The target was the FecR protein domain-containing protein from Burkholderiales.

Target sequence: MRSLLLCLALWGSAAFAQPVCEVMAVSGEAQRVDGKALAVGDKLDVGTTLRTGGNGRVRLRFIDGSVLVLADRSQLRIEAFSASASQPRAAELLLELGLIGQRVTPSASGSWQVRTPTAVTAVRGTEFSVEVGDDLATAVHVKAGEVDVEATGAQARAAKPRRPVRLAKALNGTRCDASECGAAVAWAAERVARVDQRLGSLD

Starting nanobody (numbered sequentially, not by an antibody scheme): QLQLVESGGGLVQAGGSMRLSCAASRNIGDDYMGWHRQAPGKQRELVAKILLDDTDYADSVKGRFTISRDNTKNTVYLQMNSLKVEDTAVYYCAAVDFKELGLYWGQGTQVTVSS

This is the structural model for those sequences.
């Protein structure tokens, strides 16, 4: 008589943290904030904080097809991300310092927000950049689509709510400090080119 | 709400040294801290910043100024050596609370470098 091998089936409902984006490219110094270096093919979860050094750059592709580049000297956290066939996209990214560029997959009812110390941006399908520079103000520039920018700095939060600043191709940039966002203006082509050089391709 | 209090400013002769302190009202961990300065009639400019263990400096102060942080005291420091008259300014501490993404400034401390 042969002994029956008892296979213990462990029904572990491990709550799998589902990856929300993948690292598509890395150059220079780029790591998780805990010190682990980023590599192409890494899959990242909500709650991940990324940091780039002086020559660092990271390109991410999100599960909704959106692309983000984290430029040099930057820190970004993926605060929230969900997208499915049955639920609208909800994305929230926190940029503490530095520059990101994004090409956001259009979604009629989904959200994509970038928050900084002085502003929040809201888009539905847009190519745009957000920078927290050395002056700790937020610069927002739109290449395609529309972005609403709302001041969220400490002085702005103490004041009455203001209308968001709407950016589009003609009046495509603003700057937000702790108090307010400036009126939409057209950025000079040379300024845009310097931002594009830091970001590289979003493809 | 985070409060920042600068101290350590005052009058110093050129070539001298001074240490500024910025005490935070609560633990800010490894979040962004920076020193900025504003000379009379000029815009506020970054002097030094620290995020985690990464430090960066304005070109005008590299090699002379050192930023450091002591998280057991919730304090960031700016050690200023080889001071020049051009370093005369009000020095402000800045912090970003990464959890809340709040940007906070101190009230400033005057540094005056005499020839």
């Amino acid at each position: 008589m042969r002994s029956l091998l008892l296979c213990l089936a462990l029904w572990g409902s491990a709550a799998f943290a589902q990856p929300v984006c993948e690292v598509m490219a890395v150059s220079g110094e780029a790591q998780r904030v805990d010190g682990k270096a980023l590599a192409v093919g890494d899959k990242l979860d909500v709650g991940t904080t990324l940091r780039t050094g002086g020559n660092g750059r990271v390109r991410l592709r999100f599960i909704d097809g959106s692309v983000l580049v984290l430029a040099d000297r930057s820190q970004l956290r993926i605060e929230a991300f969900s997208a499915s066939a049955s639920q609208p996209r909800a994305a929230e990214l926190l940029l503490e310092l530095g520059l990101i560029g994004q090409r956001v997959t259009p979604s009629a009812s989904g959200s994509w927000q970038v928050r900084t110390p002085t502003a929040v941006t809201a888009v539905r399908g847009t190519e745009f950049s957000v920078e927290v520079g050395d002056d700790l103000a937020t610069a927002v520039h739109v290449k395609a689509g529309e972005v609403d920018v709302e001041a969220t700095g400490a002085q702005a939060r103490a004041a009455k709510p203001r209308r968001p600043v709407r950016l589009a191709k003609a009046l495509n940039g603003t700057r937000c400090d702790a108090s307010e966002c400036g009126a939409a203006v057209a950025w000079a082509a040379e300024r845009v080119a310097r931002v594009d050089q830091r970001l590289g391709s979003l493809d | 709400q985070l409060q920042l209090v600068e101290s350590g400013g005052g009058l110093v002769q050129a070539g001298g040294s001074m240490r500024l302190s910025c005490a935070a009202s609560r633990n800010i961990g490894d979040d962004y801290m920076g020193w900025h300065r504003q000379a009379p009639g000029k815009q506020r400019e970054l002097v030094a910043k620290i995020l985690l263990d990464d430090t960066d400096y304005a070109d005008s102060v590299k090699g002379r100024f050192t930023i450091s942080r002591d998280n057991t005291k919730n304090t960031v420091y700016l050690q200023m050596n080889s001071l020049k008259v051009e370093d005369t300014a009000v020095y402000y501490c800045a912090a970003v609370d990464f959890k809340e993404l709040g940007l906070y400034w101190g009230q400033g401390t005057q540094v005056t470098v005499s020839s």

All structures and outcomes below are computed predictions, and none was tested experimentally.

## Position 102

The first mutant changed G to E at position 102, in the binder's CDR3, where glycine had no stable target contact. It underperformed the starting design in silico, and the start remained the reference. No reliable complex was modelled, so contacts could not explain the loss.

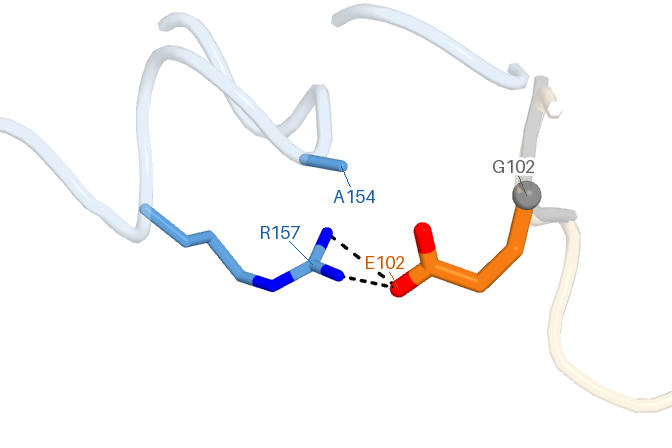
G to E at position 102 with target A154 and R157, showing the old residue in gray, the new in orange and the target's in blue. Dashes in these pictures mark polar contacts in a single prediction; the text goes by what most predictions agree on, which may be fewer bonds.

## Position 94

A to L at position 94 replaced a framework alanine that grazed target L136. A predicted loss followed. The binder's placement became uncertain, possibly because leucine needed more room than the site offered.

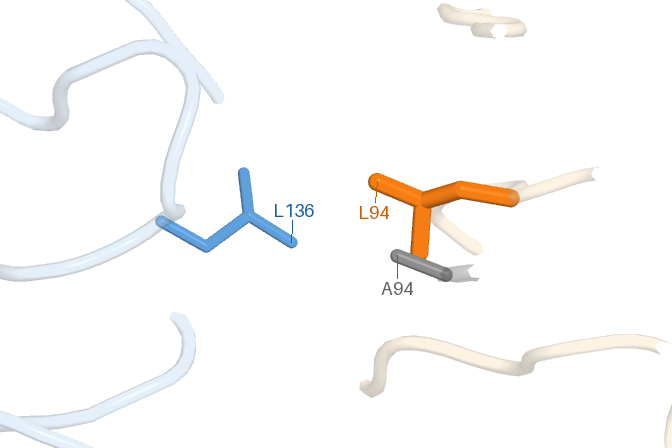
A to L at position 94, with target L136.

## Position 54

In CDR2, D to F at position 54 removed an aspartate in marginal contact with target R51. The mutant underperformed in silico. It had no dependable pose, but an aromatic ring may suit a neighbouring arginine less than an acid does.

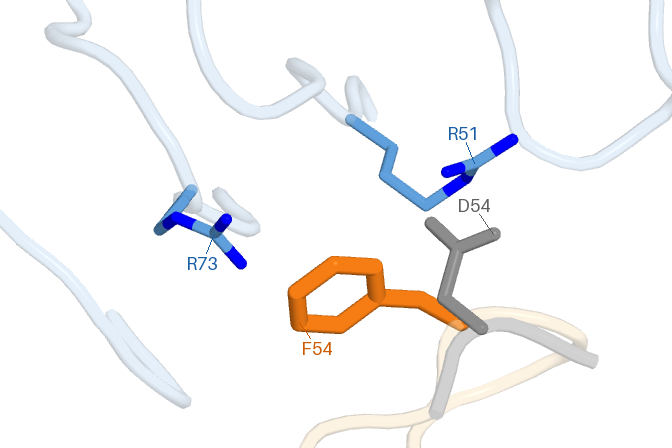
D to F at position 54, with target R51 and R73.

## Positions 96 and 100

This CDR3 mutant combined V to H at position 96 with E to Q at position 100. The valine had rested against target E96 and P117, while the glutamate skimmed target R115. The pair produced a predicted loss. The binding geometry was unresolved, and neither substitution could be blamed individually.

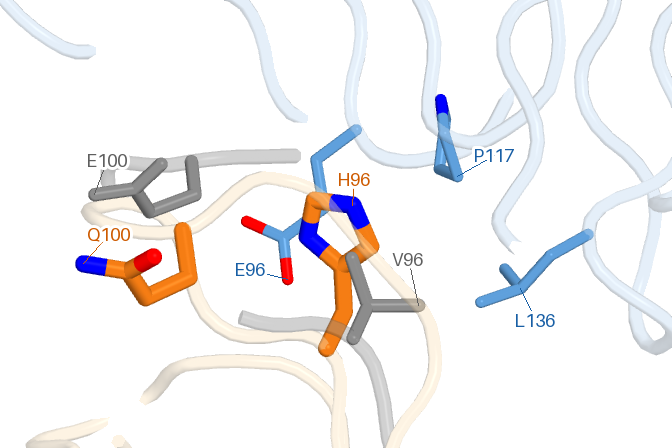
V to H at position 96 and E to Q at position 100, with target E96, P117 and L136.

## Positions 52 and 98

L to Y at position 52 in CDR2 accompanied F to H at position 98 in CDR3. The leucine had contacted target V33 and R51, and the phenylalanine target R77 and E96. The predicted gain was large, and this mutant became the reference.

Binder Y52 kept the leucine's partners, while H98 and K99 formed backbone hydrogen bonds to R77 on a target strand. Binder D31 no longer lay near the like charge of target E96, and binder L101 lost contact with target R115. Broader packing, hydrogen bonding or reduced repulsion could have helped, but this mutant did not separate the two substitutions.

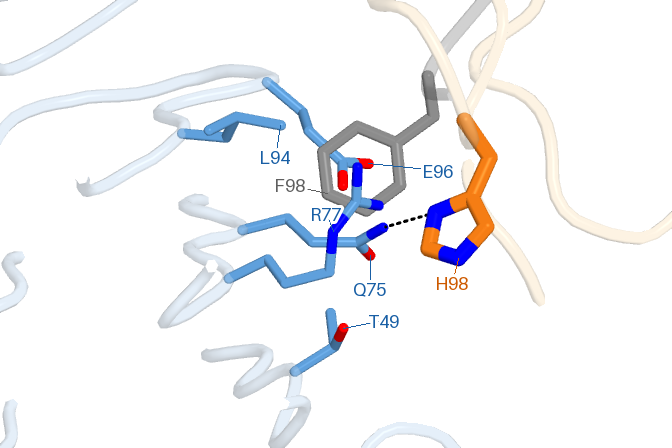
F to H at position 98, with target Q75, R77, L94 and E96.

## Position 54

D to L at position 54 removed an aspartate that now formed a salt bridge with target R73. The mutant underperformed heavily in silico. Leucine only brushed target T52, and packing was lost between binder Y52 and target R51, and between binder H36 and W105 and target L136. New contacts, including a bridge from binder D53 to target R51, apparently could not replace the acid.

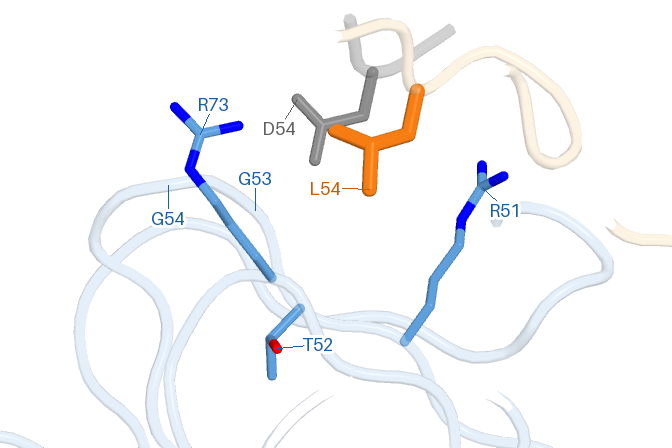
D to L at position 54, with target R51, T52 and R73.

## Position 99

K to L at position 99 altered a CDR3 residue with a backbone hydrogen bond to target R77. The result was a predicted loss. That bond survived, leaving the outcome unexplained by contacts; a polar side chain may simply suit the position better.

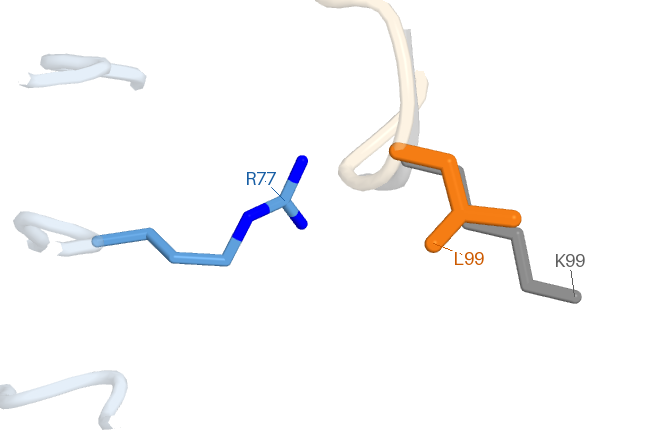
K to L at position 99, with target R77.

## Position 96

V to F at position 96 enlarged a side chain that lay against target P117. It caused a large predicted loss. The binder could not be placed reliably, as with the earlier mutant carrying histidine here, suggesting too little space for a ring.

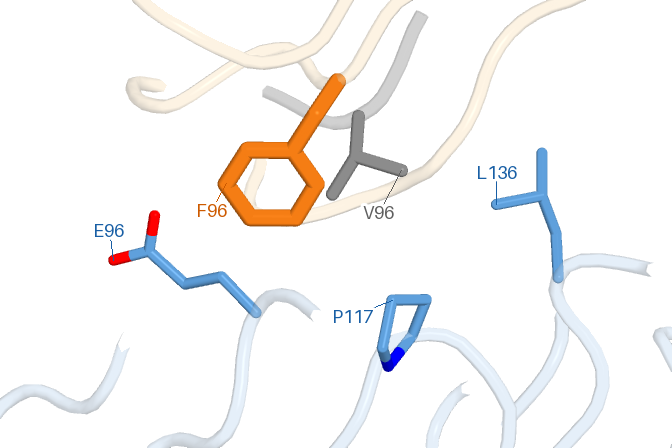
V to F at position 96, overlaid on the reference pose, with target E96, P117 and L136.

## Position 101

L to M at position 101 replaced a CDR3 leucine nestled among target L94, E96, T116 and P117. The mutant underperformed in silico. Methionine additionally reached target L95 and R115, but both backbone hydrogen bonds to target R77 disappeared, and binder D31 again approached target E96. The longer side chain may have displaced the loop.

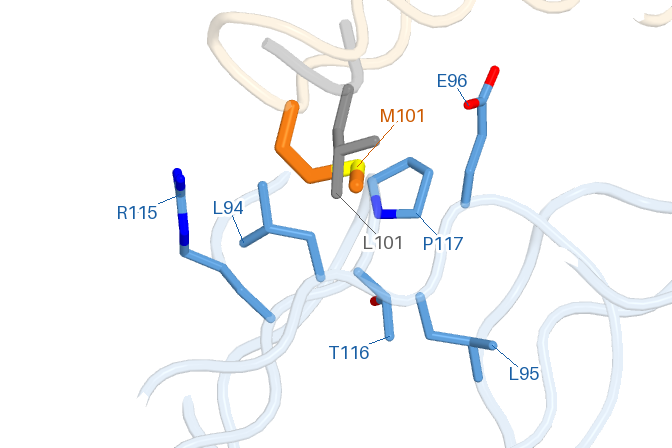
L to M at position 101, with target L94 to E96 and R115 to P117.

## Position 51

L to V at position 51 shortened a CDR2 residue that leaned on target Q75. This mutant outperformed the reference in silico and replaced it. Valine made only light contact with target R51, Q75 and L97, while binder Y52 gained packing against Q75. The smaller residue perhaps let its neighbours settle more comfortably.

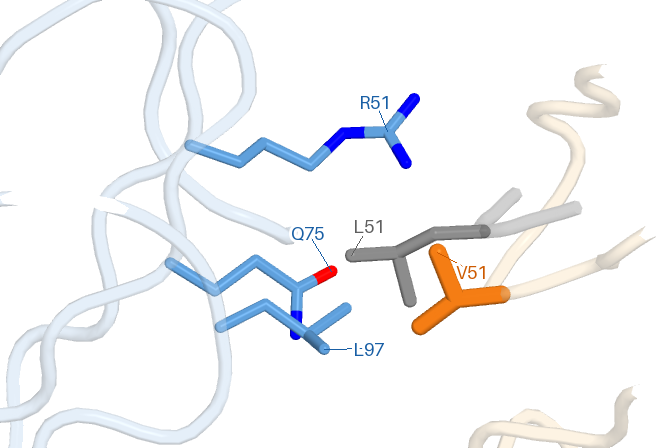
L to V at position 51, with target R51, Q75 and L97.

## Position 98

H to F at position 98 restored the starting residue. Histidine had made a hydrogen bond to target E96 and a backbone hydrogen bond to target R77. A predicted gain made this mutant the reference.

Phenylalanine kept the backbone bond and packed against target Q75, E96 and L97. Binder L101 regained target R115, although binder Y52 left Q75. Covering this strand surface with a nonpolar ring seemed worth more than the bond to E96, which also pointed to tyrosine as the source of the earlier joint gain.

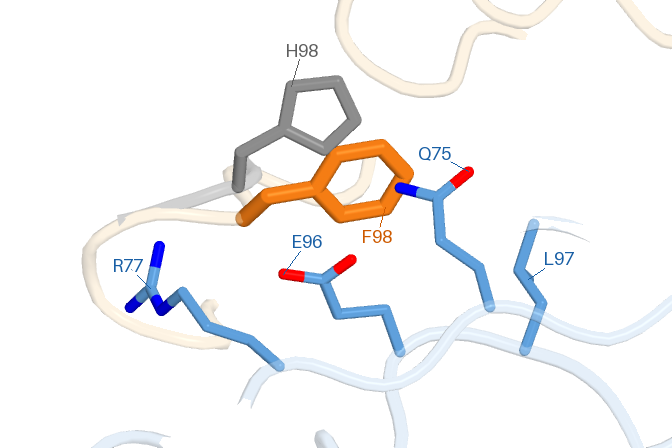
H to F at position 98, with target Q75, R77, E96 and L97.

## Position 98

F to N at position 98 removed the ring covering target Q75, E96 and L97. The predicted loss was large. Asparagine made only glancing contact with target R77, L94 and E96 and lacked the backbone bond. Despite contacts gained elsewhere, a small polar residue probably could not anchor the loop.

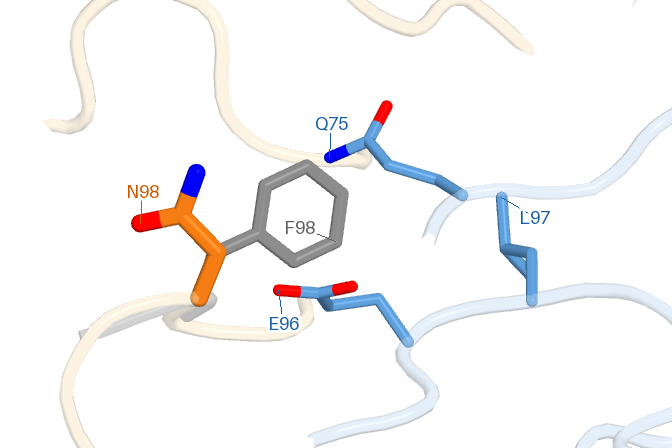
F to N at position 98, with target Q75, E96 and L97.

## Position 54

D to N at position 54 neutralized the aspartate, whose salt bridge in this reference was with target R51. The mutant underperformed by a wide margin in silico. Asparagine scarcely reached R51, and binder Y52 also lost its packing there. Because the two side chains are similar in shape, charge was the likely requirement.

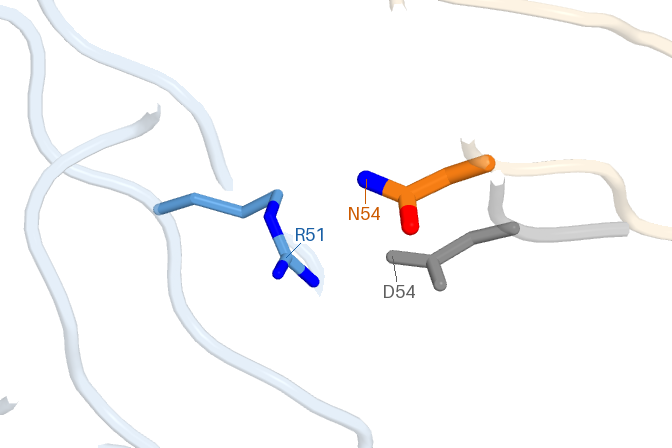
D to N at position 54, with target R51.

## Position 54

D to G at position 54 deleted the side chain that paired with target R51. A predicted loss resulted, milder than with asparagine. Glycine hardly contacted R51, but binder D53 bridged to it and binder Y52 stayed against it. Together these may have softened the loss, since the leucine mutant had the D53 bridge without that tyrosine contact.

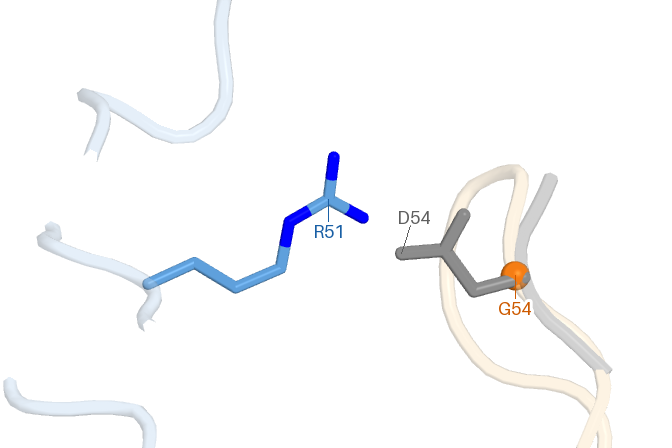
D to G at position 54, with target R51.

## Position 56

D to T at position 56 replaced another CDR2 acid, this one paired with target R73. Performance in silico was essentially unchanged, and the reference was kept. Threonine had no persistent target contact, so this salt bridge appeared dispensable.

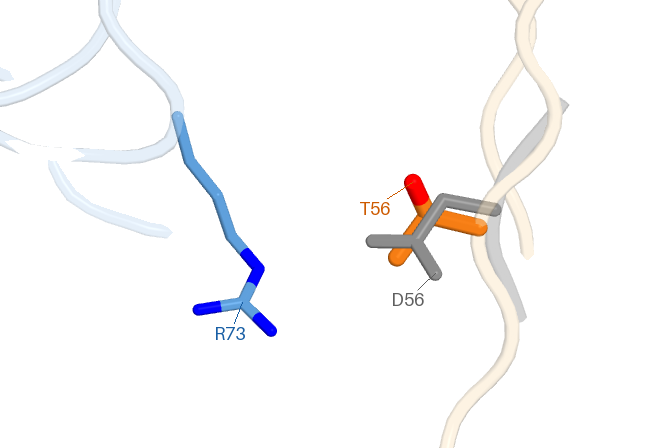
D to T at position 56, with target R73.

## Position 101

L to F at position 101 put a ring where leucine had touched target L94, E96, R115, T116 and P117. A large predicted loss followed. Phenylalanine kept those partners, but binder Y52, V96 and F98 lost packing against target R51, L136 and Q75, respectively, as other contacts formed. The added bulk probably shifted the wider interface.

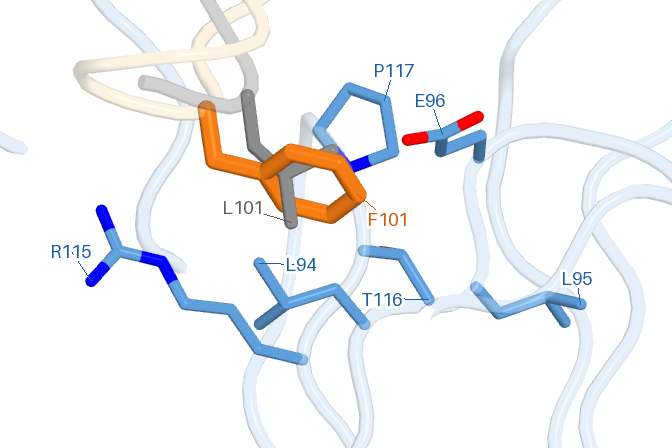
L to F at position 101, with target L94 to E96 and R115 to P117.

## Position 52

Y to L at position 52 reverted the tyrosine lying against target V33 and R51. In silico, the mutant underperformed markedly. Leucine held R51 but lost V33, suggesting that the ring spanned the two better and supporting tyrosine's role in the earlier joint gain.

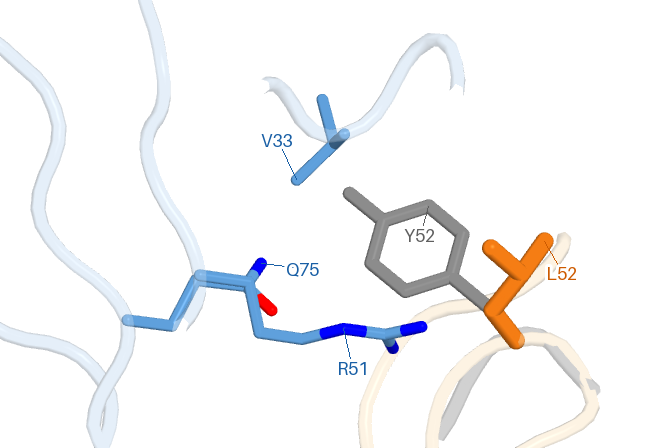
Y to L at position 52, with target V33, R51 and Q75.

## Position 101

L to W at position 101 replaced the leucine seated between target L94, E96 and residues 115 to 117. The predicted loss was large. Tryptophan added contact with target L95 and a hydrogen bond to the target T116 backbone, but binder Y52 and F98 lost target R51 and Q75, respectively. As with methionine and phenylalanine, a bigger residue seemed to disturb interactions elsewhere.

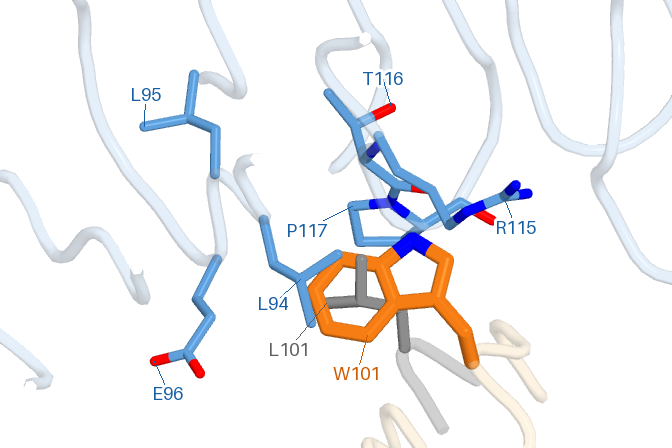
L to W at position 101, with target L94 to E96 and R115 to P117.

## Final design and predicted preferences

The best design differed from the start by L to V at position 51 and L to Y at position 52, with F98 restored. It far outperformed the start in silico, and its interface was modelled with confidence.

Final sequence: QLQLVESGGGLVQAGGSMRLSCAASRNIGDDYMGWHRQAPGKQRELVAKIVYDDTDYADSVKGRFTISRDNTKNTVYLQMNSLKVEDTAVYYCAAVDFKELGLYWGQGTQVTVSS

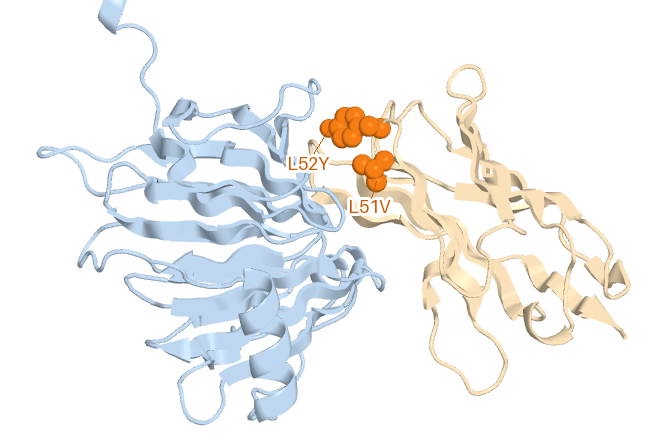
The final complex, with the target pale blue, the binder pale orange and side chains differing from the start as orange spheres.

In the binder's CDR2, the predictions favored a compact valine at 51, tyrosine at 52 against target V33 and R51, and a negative charge at 54 beside R51; the acid at 56 mattered little. In CDR3, they favored phenylalanine at 98 over target Q75, E96 and L97, lysine over leucine at 99, and backbone hydrogen bonds from both positions to target R77. Leucine fitted best at 101, between target L94 and P117. Binder Y32, H36, V96, L103 and W105 surrounded target L136, although of these only V96 was varied.

The predictions argued against neutralizing position 54, shrinking 52 or 98, enlarging 94, 96 or 101, and placing glutamate at 102. Extra contacts at one position brought no predicted benefit when they cost the interactions around target R51 or R77.